# Side-chain swaps in a minibinder against phosphoglycerate mutase

The starting design is an 84-residue minibinder that lays three strands across a mostly helical patch of an alphaproteobacterial phosphoglycerate mutase.

Target sequence: MKTLMLLRHAKSAWSNPALGDHDRPLNERGRKAADRMGRYMAEEGLTPDLVCSSTSARTRETWRRLSAAAGYDHEPRFERSLYLGEPRDYLQILHALPDRVGRVLMLGHSPGIETLARALTGDGDQADMVALAGSYPTGALTEIVFDDGWSGVQPGSGRLRRFVRPRLLD

Starting design: MKEKAIRVFLEGDQNGDPKKPYMFVISLVIDEETNEIIEARWDISSSKAKFSEEEIEKIIEKEAKKVAKKEGLKVKMRINKIKV

Co-folded model of the target and the binder:
Amino acid sequence: MKTLMLLRHAKSAWSNPALGDHDRPLNERGRKAADRMGRYMAEEGLTPDLVCSSTSARTRETWRRLSAAAGYDHEPRFERSLYLGEPRDYLQILHALPDRVGRVLMLGHSPGIETLARALTGDGDQADMVALAGSYPTGALTEIVFDDGWSGVQPGSGRLRRFVRPRLLD
Amino acid sequence: MKEKAIRVFLEGDQNGDPKKPYMFVISLVIDEETNEIIEARWDISSSKAKFSEEEIEKIIEKEAKKVAKKEGLKVKMRINKIKV
Repeated sequence: MKTLMLLRHAKSAWSNPALGDHDRPLNERGRKAADRMGRYMAEEGLTPDLVCSSTSARTRETWRRLSAAAGYDHEPRFERSLYLGEPRDYLQILHALPDRVGRVLMLGHSPGIETLARALTGDGDQADMVALAGSYPTGALTEIVFDDGWSGVQPGSGRLRRFVRPRLLD
Repeated sequence: MKEKAIRVFLEGDQNGDPKKPYMFVISLVIDEETNEIIEARWDISSSKAKFSEEEIEKIIEKEAKKVAKKEGLKVKMRINKIKV
């Protein structure tokens, strides 16, 4: 059994003309949401074996806040291909993962990350499946399980385990 | 109300051009009490492929009819792009 967790970076600051998109930081709400998600992941025992992240400032900051709140000390694999990546960019990484990796967390961006989350989930709790067909806000976390190895990950092959939005957490 | 989602996945290269890849996801929302497809929600991941709203609606209607026939459902749906 393999577990994929997809995390859309937390809310970023409004456009600053002096910064390129890659370098835009989180805003205050985004920092609080990342902290909340970290506490949630620790409480629910969602510790990943491997963390992959886009190279952007907002995904890096999301990880720094989340990991501090969760008590994680992983060093993420930073992948430029995940910066504004499409579903195939995520799948390329997933298909290459060694079998010893059981649980992977990937931090990325809209719209590719939620399109992938929807595409991979062929089954699950129907309330969650319907919710995943709606808004996928910043800071949202999707947990998907696969019965086969990473090389077998394809559209419809996953079971949706949870879909979590930071605003709905205590 | 009891709702169910059926996902339809379409991927390829627009007009066979490998520079225009896309992944098109349609979520058909079904009211299990009425056995109706009541909404089609859609999103597309594509950096360069372009589809008109008319093309998208035709694709969704075709796919919804296929699912309805297979699952014994009625189609009484509205079509919505998934909003952030």

On the binder's first strand, K4, A5 and R7 meet the target helix carrying Q126, M129 and V130. The second strand rests on target P87, R88, R118, A119 and A133. From the third, D43 forms a salt bridge with target R118, and nearby loop residue S47 reaches target E86.

Every structure and outcome here comes from computation, with no measurement behind it. Each design makes one swap in the parent sequence, meaning the best binder up to that point.

## V84H

The V84H mutant is expected to bind the target more avidly than the parent sequence. At the binder's C-terminus, valine only grazes target R8, whereas histidine lies against target P111 and E114. The larger, polar ring plausibly gives this end a better resting place, although binder I82 loses contact with target G134. The swap is kept.

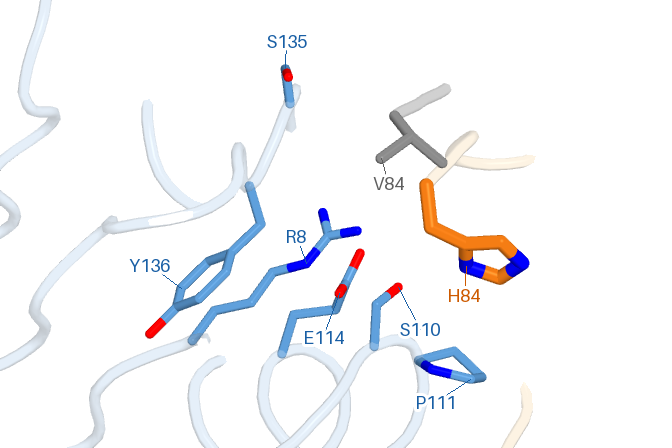
V84H near target P111 and E114, with the old side chain in gray, the new one in orange and target residues in blue. Each close-up shows one of several predicted models, with close polar atoms joined by dashes; the text goes by what most predictions agree on, which may be fewer bonds.

## R7K

Grafting R7K onto the parent sequence greatly loosens its predicted grip. Arginine on the first strand hydrogen-bonds to the backbone of both R118 and M129 of the target. Lysine keeps the first bond and makes one to target T121, but loses the bond to M129. Charge alone seems insufficient, perhaps because only arginine's branched tip spans both backbone sites. R7 stays.

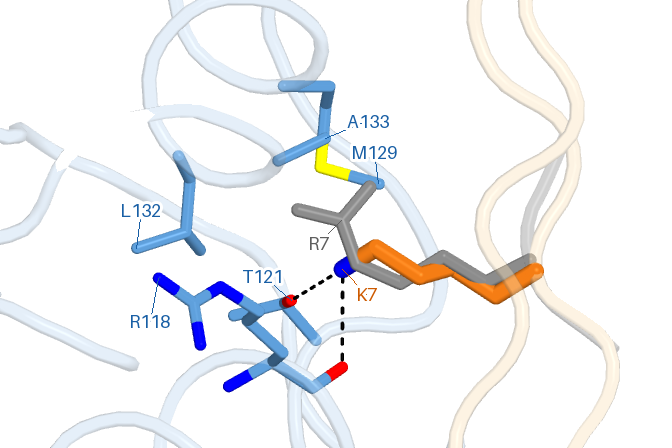
R7K among target R118, T121 and M129.

## S45L

The S45L variant is predicted to leave the binder less able to bind. Serine on the third strand fits against target P87 and T115, and leucine trades T115 for A119. Binder R7, P21 and M23 also stop packing against target R118, R88 and P87, respectively, though M23 picks up target P155. The extra bulk probably unsettles its neighbours, and S45 is retained.

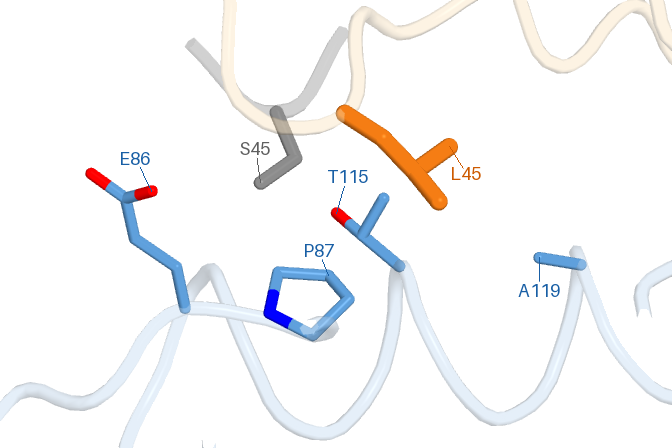
S45L beside target P87, T115 and A119.

## E3V

Under E3V, the modelled interface becomes neither noticeably stronger nor weaker. Both glutamate and valine at this first-strand position merely brush target Q126 and V130, so their chemistry likely matters little. Binder I82 regains target G134 without evident benefit. The swap is not carried forward.

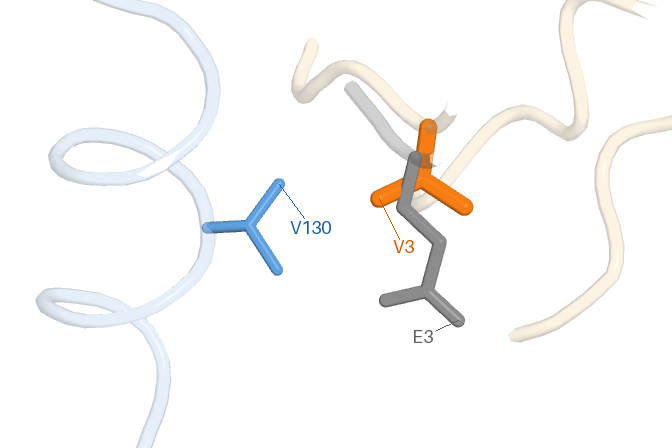
E3V next to target V130.

## D43Y

Introducing D43Y into the binder decreases its predicted affinity. Aspartate on the third strand hydrogen-bonds to target T115 and pairs with the positive charge of target R118. Tyrosine leans on target P111 and T115 but makes neither polar link, and binder I82 comes away from target A133. The added surface apparently cannot repay those losses, so D43 remains.

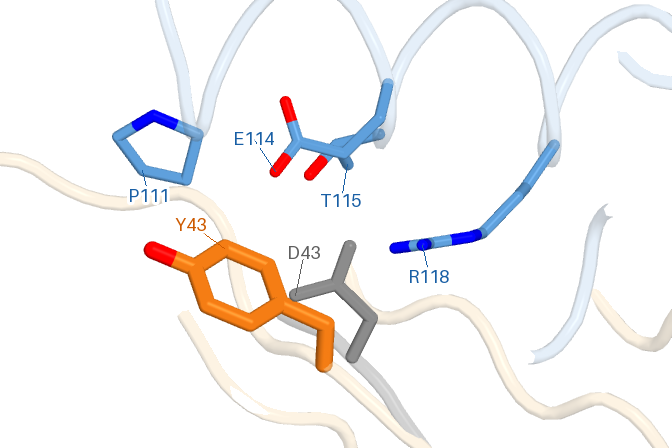
D43Y with target P111, T115 and R118.

## A5P

The A5P mutant is expected to bind far less avidly than the parent sequence. Alanine on the first strand nestles against target M129 and V130 while its backbone hydrogen-bonds to target Q126. Proline touches all three but loses the bond. Its ring removes the backbone NH and suits strands poorly, which may explain the drop. New contacts from binder D13 to target R88 and from binder M23 to target T115 do not compensate, and A5 stays.

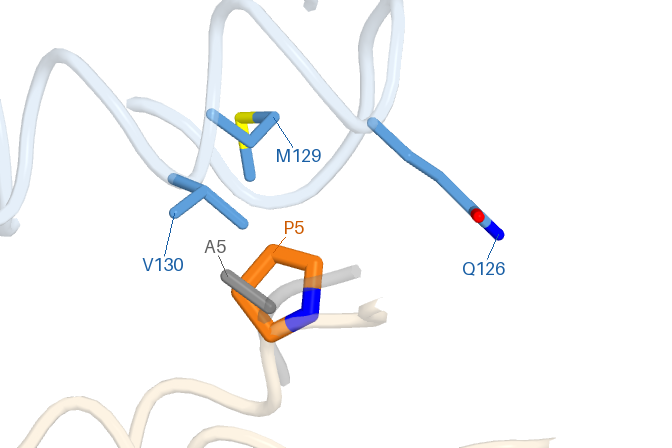
A5P against target Q126, M129 and V130.

## M23F

Grafting M23F onto the parent sequence leaves its computed grip essentially unchanged. Methionine on the second strand touches target P87, and phenylalanine extends to target T115 and A119 as well. Meanwhile binder F9 loses target G156, so gains and losses may cancel. Methionine is retained.

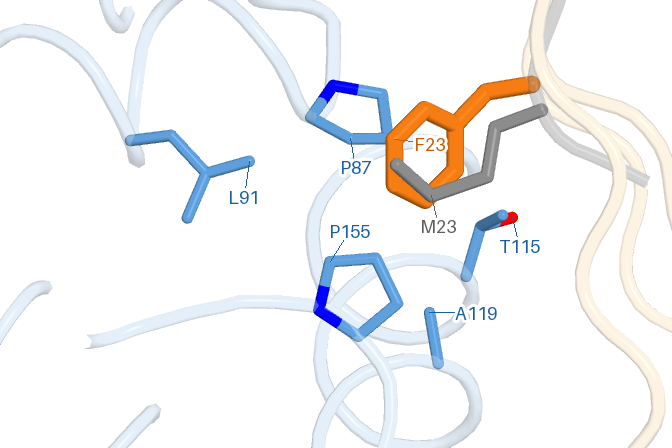
M23F near target P87, T115 and A119.

## R41M

The R41M variant is predicted to be less able to bind the target. Both side chains reach from the third strand to target A133, but only arginine can donate the hydrogen bond to the backbone of target V130. That loss is the likely cost, despite a contact gained between binder S27 and target A133. R41 remains.

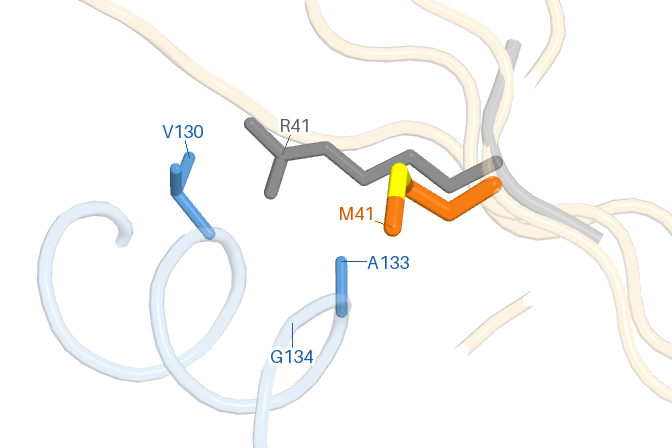
R41M beside target V130 and A133.

## S47K

Under S47K, the modelled interface becomes stronger. Serine in this binder loop hydrogen-bonds to target E86 through both backbone and side chain. Lysine instead lies along E86 and bonds to the backbone of target L84. Its reach, and perhaps its positive charge near an acidic residue, seem to outweigh the lost bonds. S47K joins V84H in the parent sequence.

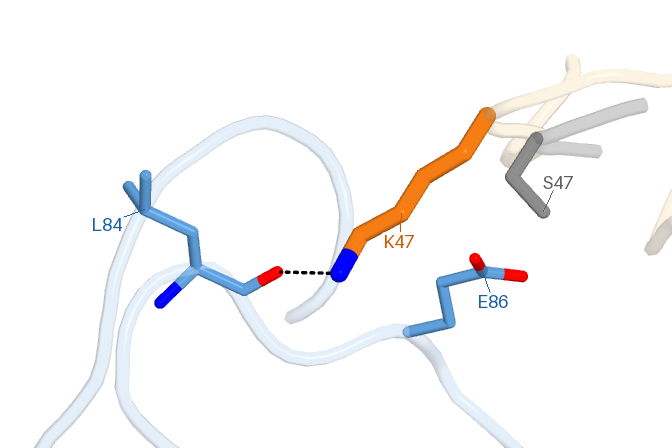
S47K with target L84 and E86.

## K47R

Introducing K47R leaves predicted affinity about where it is. Arginine preserves the contacts with target L84 and E86, adding a backbone hydrogen bond to E86 and salt bridges with target E86 and D89. The contacts do not explain why this richer network brings no gain. K47 stays.

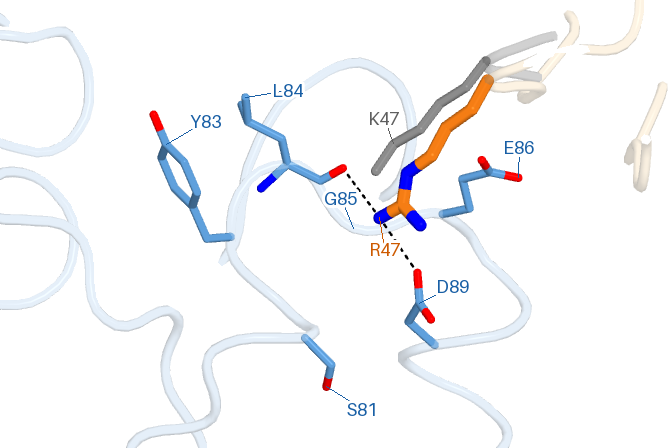
K47R among target L84, E86 and D89.

## A5E

The A5E mutant is expected to bind much less avidly than the parent sequence. It cannot be placed reliably on the target, so its contacts are unknown. Alanine sits close against target Q126, M129 and V130, where a long, charged side chain probably has little room. Together with A5P, this suggests a need for a small residue with an ordinary backbone. The swap is dropped.

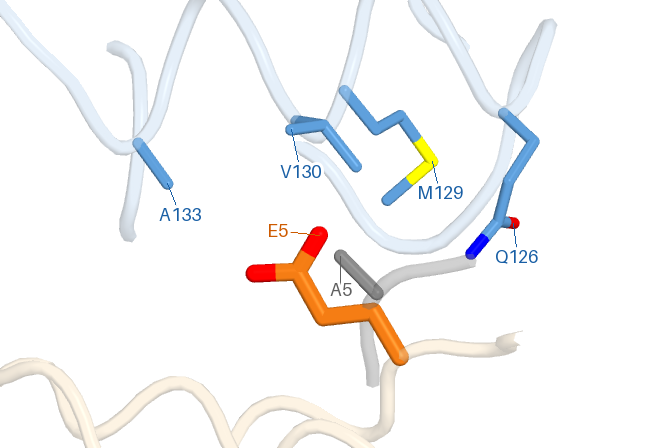
A5E shown with target Q126, M129 and V130.

## K4Y

Grafting K4Y onto the parent sequence sharply loosens its predicted grip. Lysine on the first strand rests against target Q126, while the tyrosine design has no trustworthy bound arrangement. That modest lysine contact does not by itself account for so large an effect. K4 is retained.

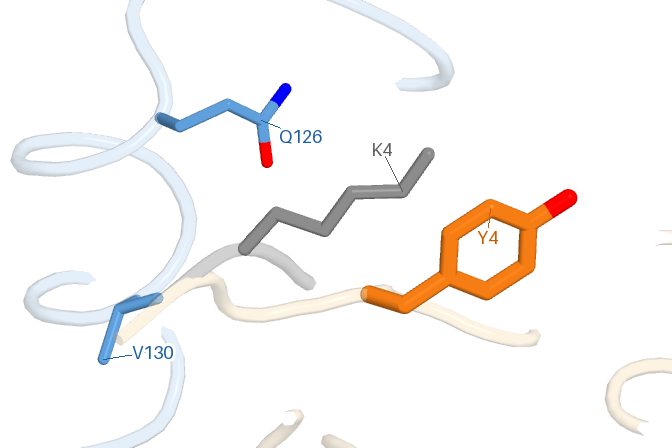
K4Y near target Q126 and V130, with the variant laid onto the parent sequence's pose.

## R7E

The R7E variant is predicted to leave the binder far less able to bind. Arginine's hydrogen bonds to target R118, M129 and T121 disappear, and the binder shifts, leaving glutamate beside the similarly charged target D23. Binder F9, P21 and V25 also lose contacts. Glutamate cannot donate bonds to backbone carbonyls, and since lysine also fares badly, the site seems to need arginine specifically. R7 stays.

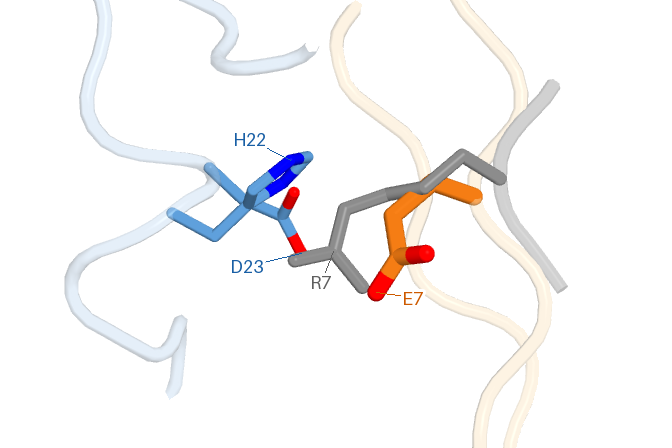
R7E near target H22 and D23, with the old binder laid onto the new pose.

## P21K

Under P21K, the modelled interface stays about as strong. Proline on the second strand touches target R88, whereas lysine finds no lasting partner. Elsewhere, binder K47 gains a salt bridge with target E86 and binder M23 loses target A119. The proline contact may be dispensable, or these changes may balance. The swap is not kept.

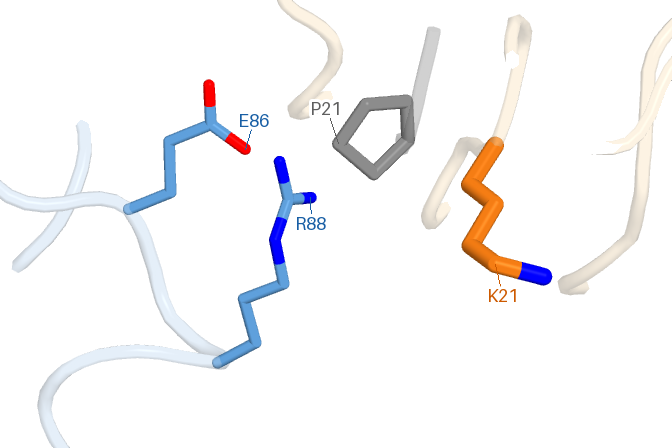
P21K beside target E86 and R88.

## F9V

Introducing F9V greatly increases the binder's predicted affinity. Phenylalanine on the first strand lies against target P155 and G156, while valine keeps P155 and meets target A119. A compact, strand-favoring side chain may let the sheet settle better on the helix, though the small change in contacts hardly explains the size of the gain. The swap is kept.

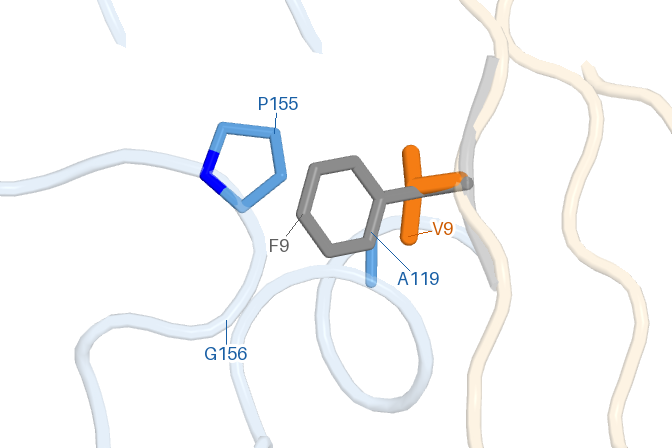
F9V with target A119, P155 and G156.

## V84H+S47K+F9V

The best design overall carries V84H+S47K+F9V. It has a confidently modelled interface and is predicted to bind far better than the starting design.

Final sequence: MKEKAIRVVLEGDQNGDPKKPYMFVISLVIDEETNEIIEARWDISSKKAKFSEEEIEKIIEKEAKKVAKKEGLKVKMRINKIKH

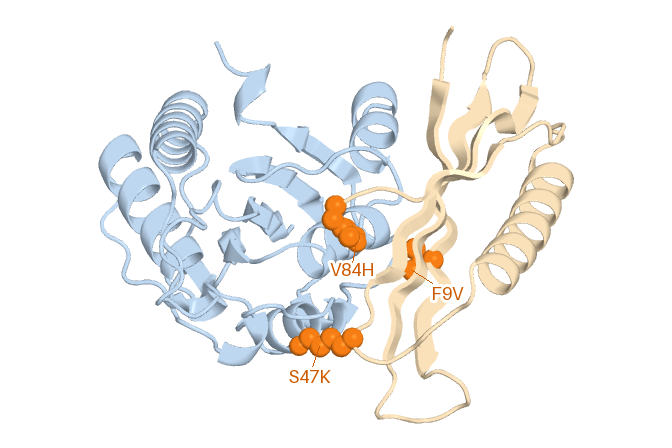
The whole final complex, with the target in pale blue, the binder in pale orange and the V84H+S47K+F9V side chains as orange spheres.

## What this target wants from a binder

The predictions favor three polar anchors on the binder: arginine at 7 for the backbone of target R118 and M129, arginine at 41 for the backbone of target V130, and aspartate at 43 for target T115 and R118. They also favor keeping binder K4 and A5 against the target helix around Q126.

Between these anchors, compact side chains do well, with valine preferred to phenylalanine at binder position 9 and serine to leucine at 45. In the binder's loops, the models favor lysine or arginine at 47, reaching target L84 and E86, and histidine at 84, against target P111. Binder positions 3, 21 and 23 each tolerate the one alternative tried.

The swaps to avoid most are K4Y, A5P, A5E, R7K and R7E, all on the first strand, where the predicted losses are largest. Adding bulk at 45 or giving up the hydrogen bonds at 41 or 43 also lowers predicted affinity.